The target, a HEAT repeat-containing protein from Streptomyces (possibly one domain of it): MLLARISAAGTPGDPAALREALHWFGKLRRGPLAQLTHLATHPDPGVREELAWAVSRWSTPGVAELLDGLADDPHPDVREAVATVRTLSQNG

The starting nanobody, with each chain numbered sequentially rather than by an antibody scheme: QWQLVESGGGLVQAGGSLRLSCTASGRTLSYSHMGWYRQTAGNEREWVAFIYSNGNTIYADSVKGRFTISRDNAKNTVYLQMNSLKPEDTAVYYCARQGGYFEPGEGFLYWGQGTPVTVSS

Predicted structure:
């Protein structure tokens, strides 16, 4: 169910549902990064921000590169989320 | 940068009601997951209630049926309606924005300044 909602991202889905699905992924240690990377260009900045939060503790290869892209996001909330994730990781 | 500002705390008699507000400035809360927490002296902050950006809510067992969390995105505000207050509800109440994990209080929390609530017997 959650991956199916995310995988249908060729059309903007319900952003609130996408944000909730991404929030659930935040507990994972590894996740299906390849199926999520398209959300980095989702039109809703809340979805892009939640993507940064969701992958924040993943050990999956490619997360650092995804966060590098989001660090340059046009929306300040997305850039702040990436900065927060990196600061907390350095302290932890 | 943005801030969360809580208000609505005060002194109330047991059995009474209060409504707390949490307003953000400089940032919309419409896509945020938000929670209320409380803290008594010498203890860690305790999760009270949580509301997802989609409007779904969950509550700590100690407040279920007495407290209601809600949001008004047009006012950029989250509320905590507290009914049937007891002396053990006395605490400083904090609003928080949560990023990351699903469970309340686990993840990246951005805190407000707190609003004190005292419930007298």
């Amino acid at each position: 169910m959650l991956l199916a909602r995310i995988s249908a991202a060729g059309t903007p889905g319900d952003p609130a549902a996408l944000r909730e699905a991404l929030h659930w992924f935040g507990k994972l240690r590894r996740g299906p990064l390849a199926q999520l990377t398209h959300l980095a260009t989702h039109p809703d900045p809340g979805v892009r921000e939640e993507l940064a939060w969701a992958v924040s503790r993943w050990s999956t290869p490619g997360v650092a590169e995804l966060l590098d892209g989001l660090a340059d996001d046009p929306h300040p909330d997305v850039r702040e989320a990436v900065a927060t994730v990196r600061t907390l990781s350095q302290n932890g | 940068q943005w801030q969360l500002v809580e208000s609505g705390g005060g002194l109330v008699q047991a059995g009474g009601s209060l409504r707390l507000s949490c307003t953000a400035s400089g940032r919309t809360l419409s896509y945020s997951h938000m929670g209320w927490y409380r803290q008594t002296a010498g203890n860690e902050r305790e999760w009270v209630a949580f509301i997802y950006s989609n409007g779904n809510t969950i509550y700590a067992d100690s407040v279920k049926g007495r407290f209601t969390i809600s949001r008004d995105n047009a006012k950029n505000t989250v509320y905590l309606q507290m009914n049937s207050l007891k002396p053990e509800d006395t605490a400083v109440y904090y609003c928080a924005r949560q990023g990351g994990y699903f469970e309340p209080g686990e993840g990246f929390l951005y805190w407000g300044q707190g609003t004190p609530v005292t419930v007298s017997s």

The site was mostly helical. The binder's CDR2 lay against target A16, R19, E20 and H23, CDR1 reached toward the acidic target residues E50, D77 and E80, and CDR3 spread around target K27, W53 and R57. All structures and effects on binding here came from a prediction model, so they are plausible estimates rather than measurements. Each variant was built on the best design so far, called the parent.

The first variant combined H33N and G99Y. Binder H33 had rested on target H23 and hydrogen-bonded to E50, while binder G99 grazed target W53. Predicted affinity decreased, and the parent stayed. The variant could not be placed reliably, but asparagine may have fallen short of E50, or tyrosine may have been too bulky.

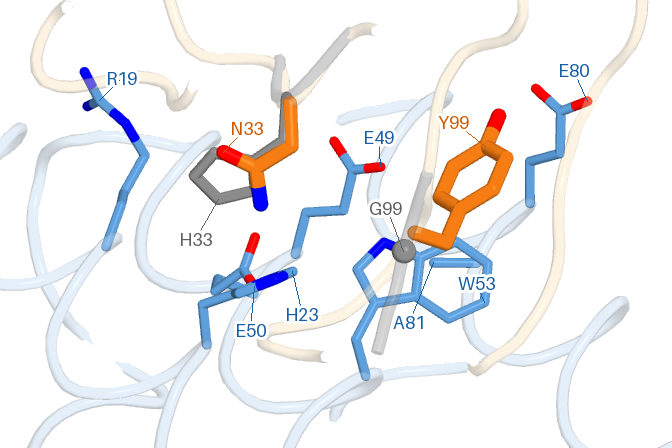
G99Y and H33N are overlaid on the parent's pose near target H23, E50 and W53, with old side chains gray, new ones orange and target residues blue. The close-ups each come from a single predicted structure, whose polar contacts are dashed; the discussion ignores those that don't recur across predictions.

Next came N56Y, G100R and Y101N. Binder N56 had brushed target E20, G100 had skimmed target H23 and W53, and Y101 had covered target G26, K27 and R57, hydrogen-bonding to the last. The set was predicted to weaken binding greatly. No dependable pose emerged, leaving both the lost ring and crowding by arginine as possible causes.

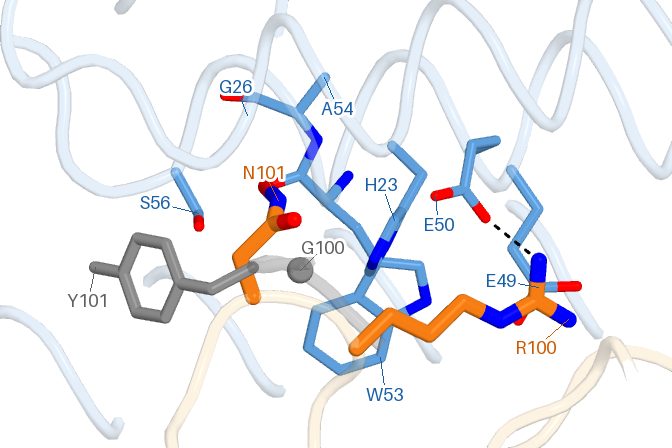
Y101N and G100R are shown with target H23, G26 and W53.

Y31F and S53V removed two hydroxyls. Binder Y31 had leaned on target R19 and G46 and hydrogen-bonded to D77, while S53 bonded to target R19. The pair was predicted to destabilize the complex. Its geometry was uncertain, though neither new side chain could have supplied those hydrogen bonds.

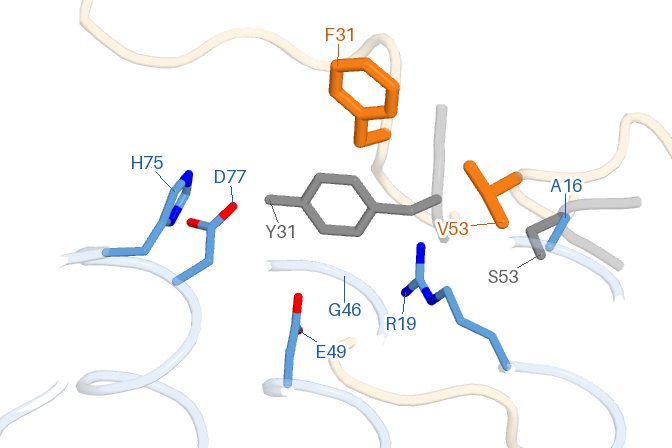
Y31F and S53V appear beside target R19, G46 and D77.

S30F and N54D replaced a serine at the edge of target R19 and an asparagine that lay on target A16 and E20, hydrogen-bonding to the latter. The swaps were predicted to be damaging. There was no trustworthy pose, but repulsion between the new aspartate and target E20 was a reasonable suspect.

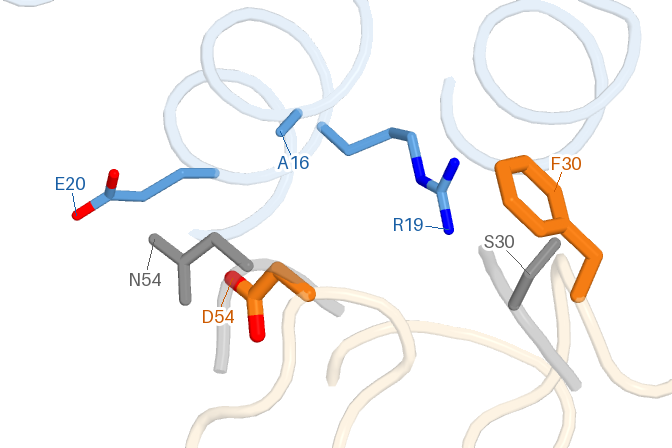
N54D and S30F are drawn with target A16, R19 and E20.

Y31A, Y52N and Y110L exchanged three tyrosines. Binder Y31 had engaged target R19, G46 and D77, Y52 had pressed against target H23, and Y110 had hydrogen-bonded to target T84. Predicted affinity fell. The new contacts could not be established, although losing so much aromatic surface probably contributed.

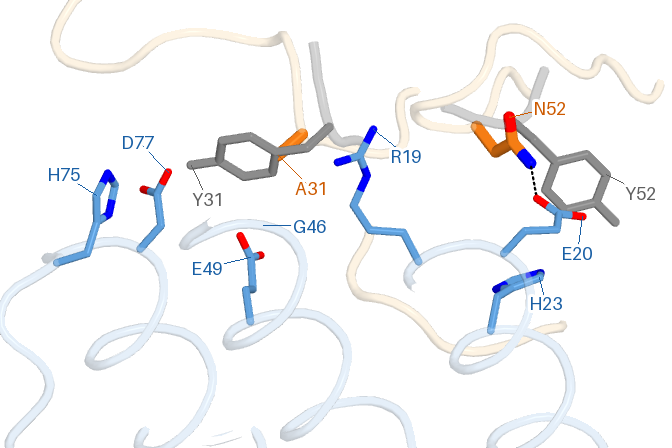
Y31A and Y52N are shown near target R19, H23 and D77.

Another variant paired Y101N with F108I. Binder Y101 had spanned target G26, K27 and R57, and F108 had rested on target W53 and L88. This was predicted to be tolerated, with essentially no change, so the parent remained. Binder N101 touched target G26 and W53, hydrogen-bonding to the latter's backbone, while I108 only grazed target T84. New packing, including binder F102 against target W53 and L88, perhaps offset hydrogen bonds lost from CDR2. The tyrosine at 101 thus looked dispensable.

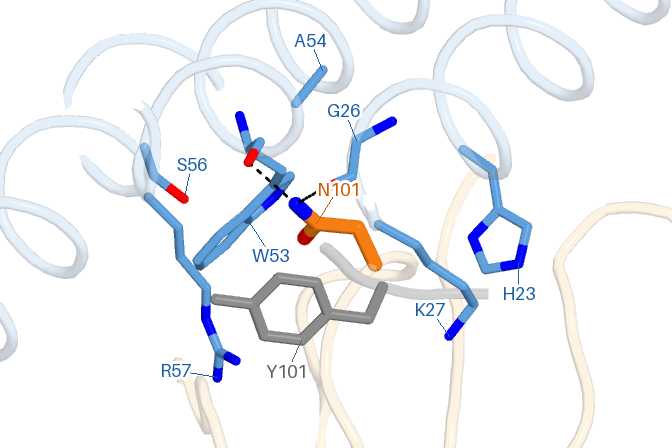
Y101N appears among target G26, K27, W53 and R57.

N54F and Y101A added a ring to CDR2 and removed one from CDR3. Binder N54 had contacted target A16 and E20, and Y101 target G26, K27 and R57. Predicted affinity increased, and this became the parent. Binder F54 lay across target A16, R19, E20 and H23, a reminder that charged side chains also offer carbon stems for packing. Binder A101 touched target G26 and bonded through its backbone to H23, while F102 gained target W53. The broader packing at 54 was a plausible explanation, but the swaps were not separated.

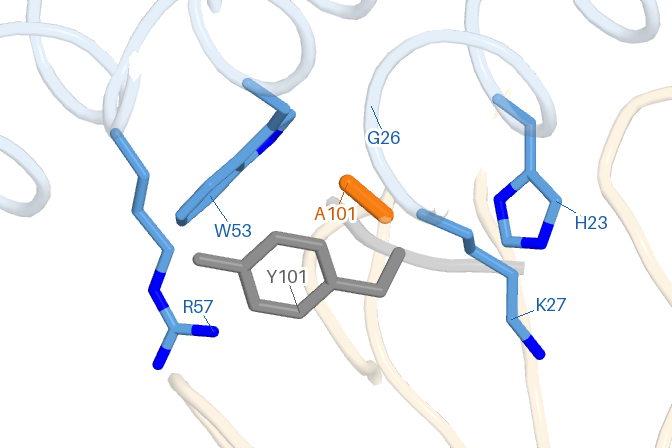
Y101A is shown with target H23, G26, K27 and R57.

S30D, Y52I and E103D followed. Binder S30 had skimmed target R19, Y52 had leaned on target H23, and E103 had formed a salt bridge with target K27. Together they were predicted to weaken binding and were dropped. Binder I52 and D103 kept those partners, D30 had no consistent contact, and S53 lost its backbone bond to target R19. With some packing gained elsewhere, the contacts did not clearly explain the decline.

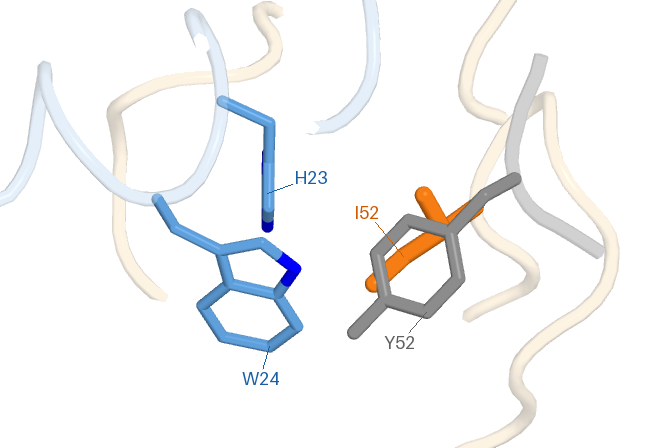
Y52I is drawn beside target H23 and W24.

R27I and S53T altered an arginine salt-bridged to target D77 and E80 and a serine that held target R19 through both backbone and side chain. Predicted affinity dropped sharply, and no reliable pose was found. Either the lost charge or threonine's extra methyl group could have been responsible.

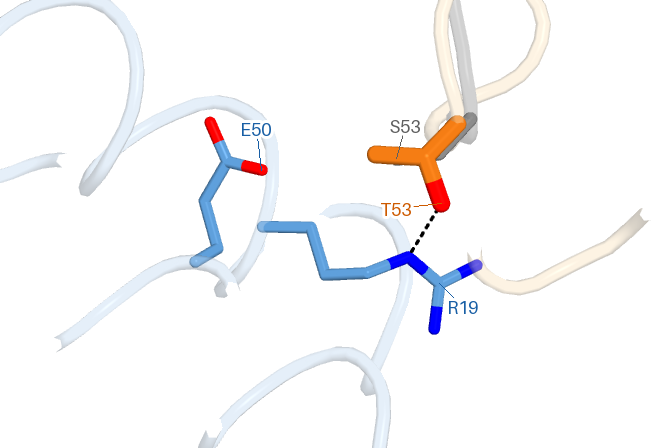
S53T appears with target R19 and E50.

F54D, A101Y and F102Y came together. Binder F54 had covered target A16, R19, E20 and H23, A101 had met target H23 and G26, and F102 had rested on target W53 and R57. The combination was predicted to be severely damaging. Its placement was unresolved, but trading a ring for a negative charge beside target E20 seemed unfavorable.

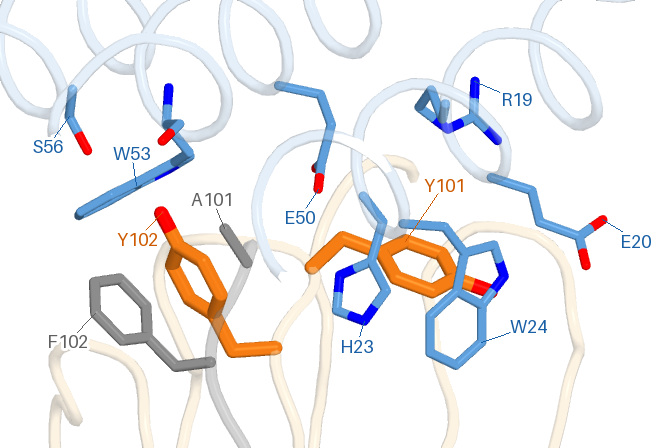
A101Y and F102Y are overlaid on the parent's pose near target H23, W24 and W53.

F54N and A101Y restored starting residues, accompanied by G99V. Binder F54 had lain along the helix bearing target R19, A101 beside target H23 and G26, and G99 at the fringe of target W53. The variant was predicted to destabilize the complex greatly and had no credible pose. Undoing the earlier gain probably mattered, and branched valine may have added strain.

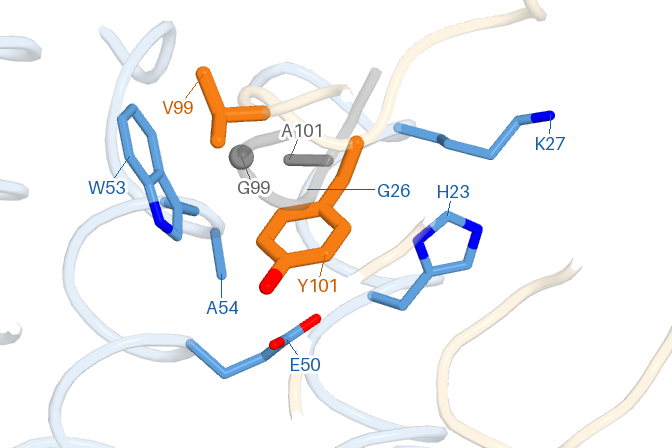
A101Y and G99V are shown with target H23, G26 and W53.

R27N, L29I and G99S were tried next. Binder R27 had paired with target D77 and E80, L29 had no regular partner, and G99 had only brushed target W53. These swaps were predicted to strengthen binding, and all were carried forward. Binder S99 hydrogen-bonded to target E49 and, through its backbone, to W53. Binder N27 merely grazed target H75 and D77, and I29 remained without a steady contact. The small polar serine may have driven the gain, and the salt bridges from 27 were evidently expendable in this setting.

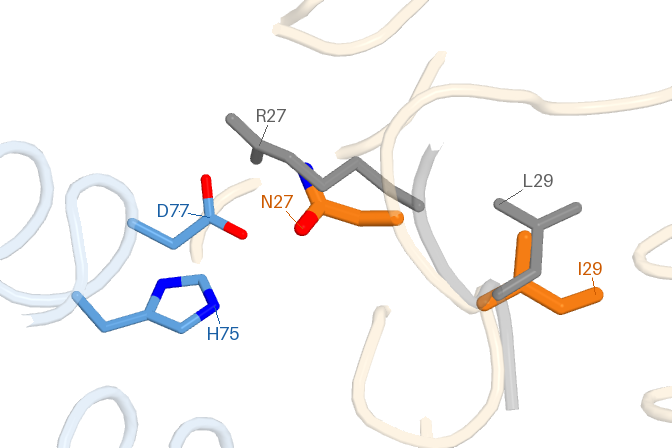
R27N and L29I appear with target H75 and D77, the old binder overlaid on the new pose.

F108V and L109N changed neighbors in CDR3. Binder F108 had by now settled against target E80, whereas L109 made no lasting contact. Predicted affinity rose, giving a new parent. Binder V108 lacked a steady partner, but N109 hydrogen-bonded to target E80, and binder S99 and E106 gained packing on target W53 and L88, respectively. An amide probably suited the acidic E80 better than a phenyl ring had.

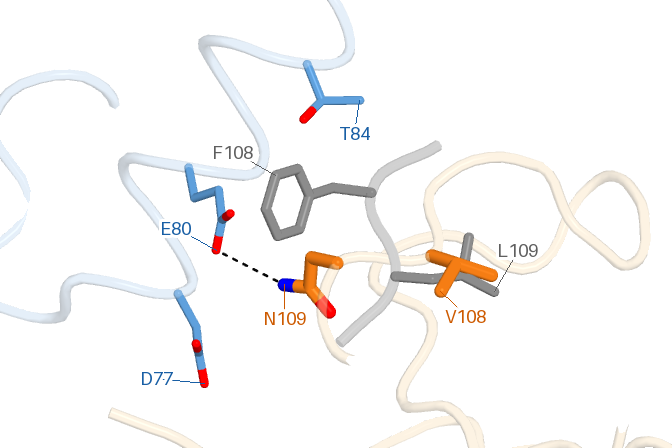
F108V and L109N are drawn near target D77, E80 and T84.

F54N and N109L reverted the ring lying over target A16, R19, E20 and H23 and the amide bonded to target E80. A large decrease in predicted affinity followed. No pose could be trusted, but the result fitted a role for either interaction or both.

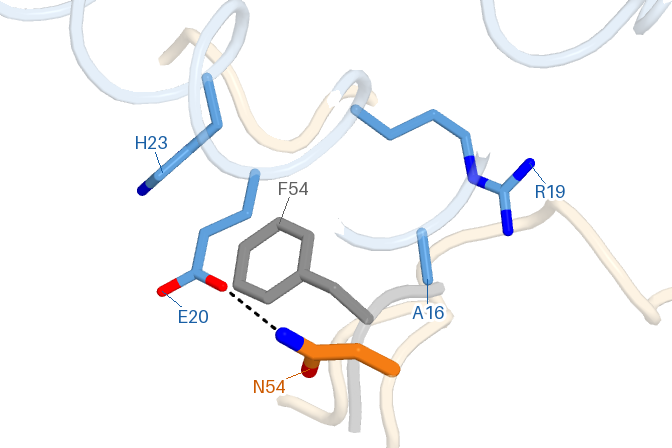
F54N is shown against target A16, R19, E20 and H23.

F54Y added a hydroxyl to that same ring, and G100V enlarged a glycine that skimmed target W53. The pair was predicted to weaken binding substantially. Binder Y54 hydrogen-bonded to target H23 but left A16, and V100 touched target W53, T84 and V85. Meanwhile binder F102 lost target K27, and binder E106 lost target W53. The added contacts did not explain the drop, though valine may have distorted a loop that relied on glycine's flexibility.

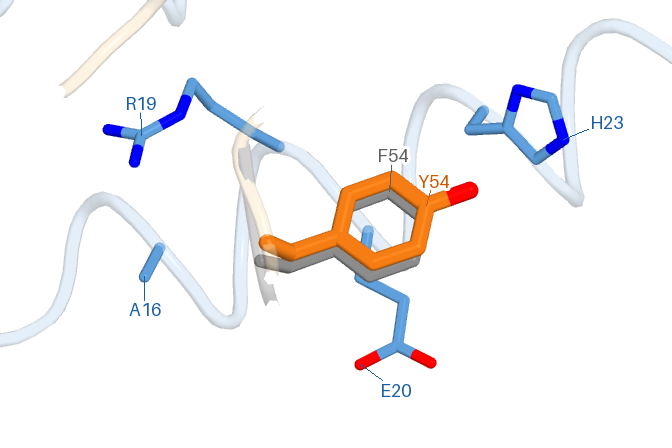
F54Y appears alongside target A16, R19, E20 and H23.

F54N and N109L were then joined by S99R. Binder F54 had covered the helix around target E20, N109 had bonded to target E80, and S99 to target E49 and W53. The trio was predicted to be highly damaging and gave no dependable structure. Any attraction between arginine and target E49 apparently failed to make up for the interactions surrendered.

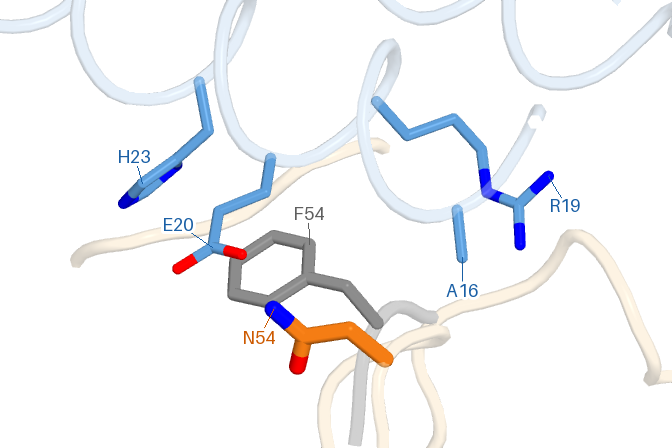
F54N is overlaid on the parent's pose by target A16, R19, E20 and H23.

Y31N, S53D and G100L touched all three loops. Binder Y31 had contacted target R19, P45, G46 and D77, S53 had hydrogen-bonded to target R19, and G100 had grazed target W53. Predicted affinity decreased steeply, and the binding mode was unclear. Aspartate might complement arginine in charge, but the lost ring or the added bulk could have spoiled the fit.

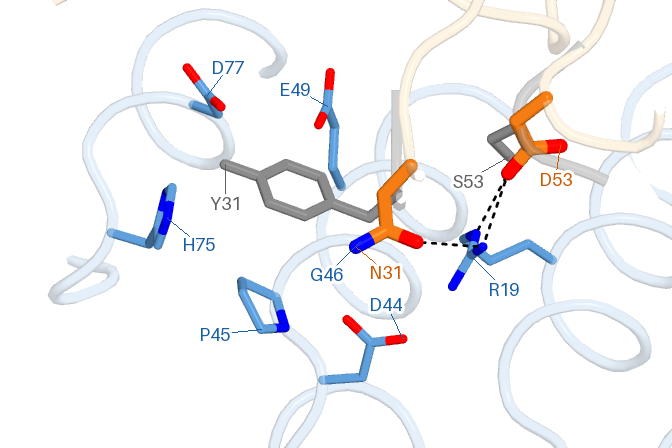
Y31N and S53D are shown among target R19, P45, G46 and D77.

H33Y, Y52A and S53V replaced binder residues that had engaged target E50, H23 and R19, respectively. They were predicted to destabilize the complex severely. Without a reliable pose, disrupted hydrogen bonds and lost packing on target H23 remained only likely explanations.

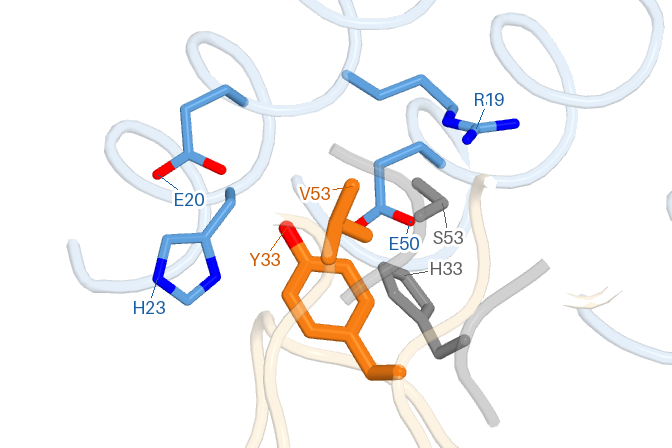
H33Y and S53V appear with target R19, H23 and E50.

A101L and E106F added hydrophobic bulk to CDR3. Binder A101 had lightly touched target H23, and E106 had lain against target W53 and L88. The swaps were predicted to weaken binding, so the parent stood. Both new side chains met target W53, and F106 also retained target L88, so the contacts offered no clear reason.

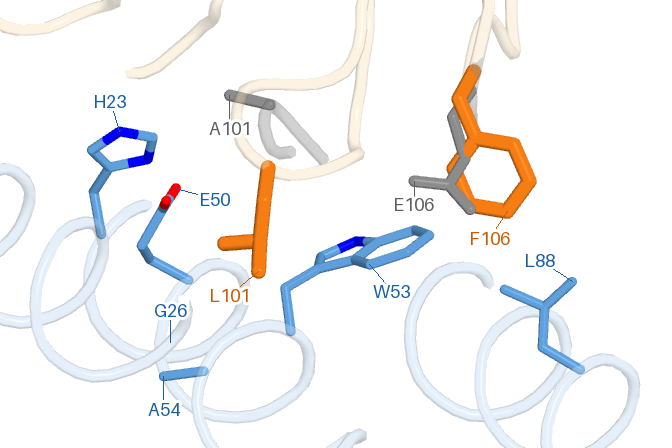
E106F and A101L are drawn with target H23, W53 and L88.

The best design therefore carried R27N, L29I, N54F, G99S, Y101A, F108V and L109N. Its predicted affinity was far above that of the start, although its interface was modelled with only moderate confidence.

Its sequence: QWQLVESGGGLVQAGGSLRLSCTASGNTISYSHMGWYRQTAGNEREWVAFIYSFGNTIYADSVKGRFTISRDNAKNTVYLQMNSLKPEDTAVYYCARQSGAFEPGEGVNYWGQGTPVTVSS

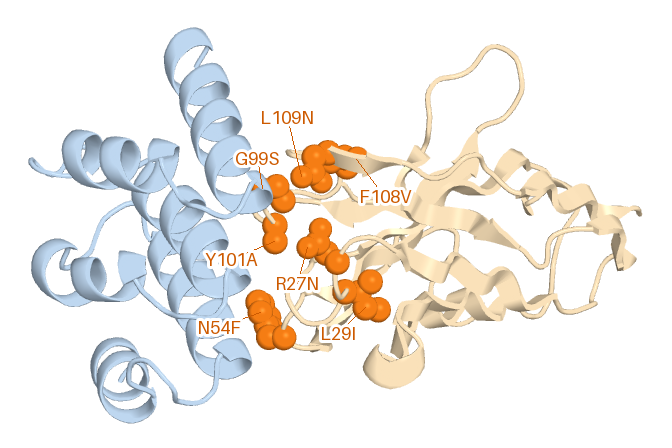
The final complex shows the target in pale blue and the binder in pale orange, with side chains that differ from the start as orange spheres.

Overall, the predictions favored aromatic packing surrounded by well-placed polar groups, although no swap was tested alone. The binder's main rings were F54 across target A16, R19, E20 and H23, Y31 between target R19 and D77, Y52 on target H23, and F102 against target W53 and R57. Small serines suited binder positions 53 and 99, bonding to target R19 and E49, respectively. The target's acidic patch was met by hydrogen-bond donors and positive charge, with binder H33 at target E50, R97 at target E49 and D77, and N109 at target E80. The predictions disfavored combinations that replaced binder F54 or Y31, enlarged S53, put anything bigger than serine at 99, gave up G100, or added hydrophobic bulk at both 101 and 106.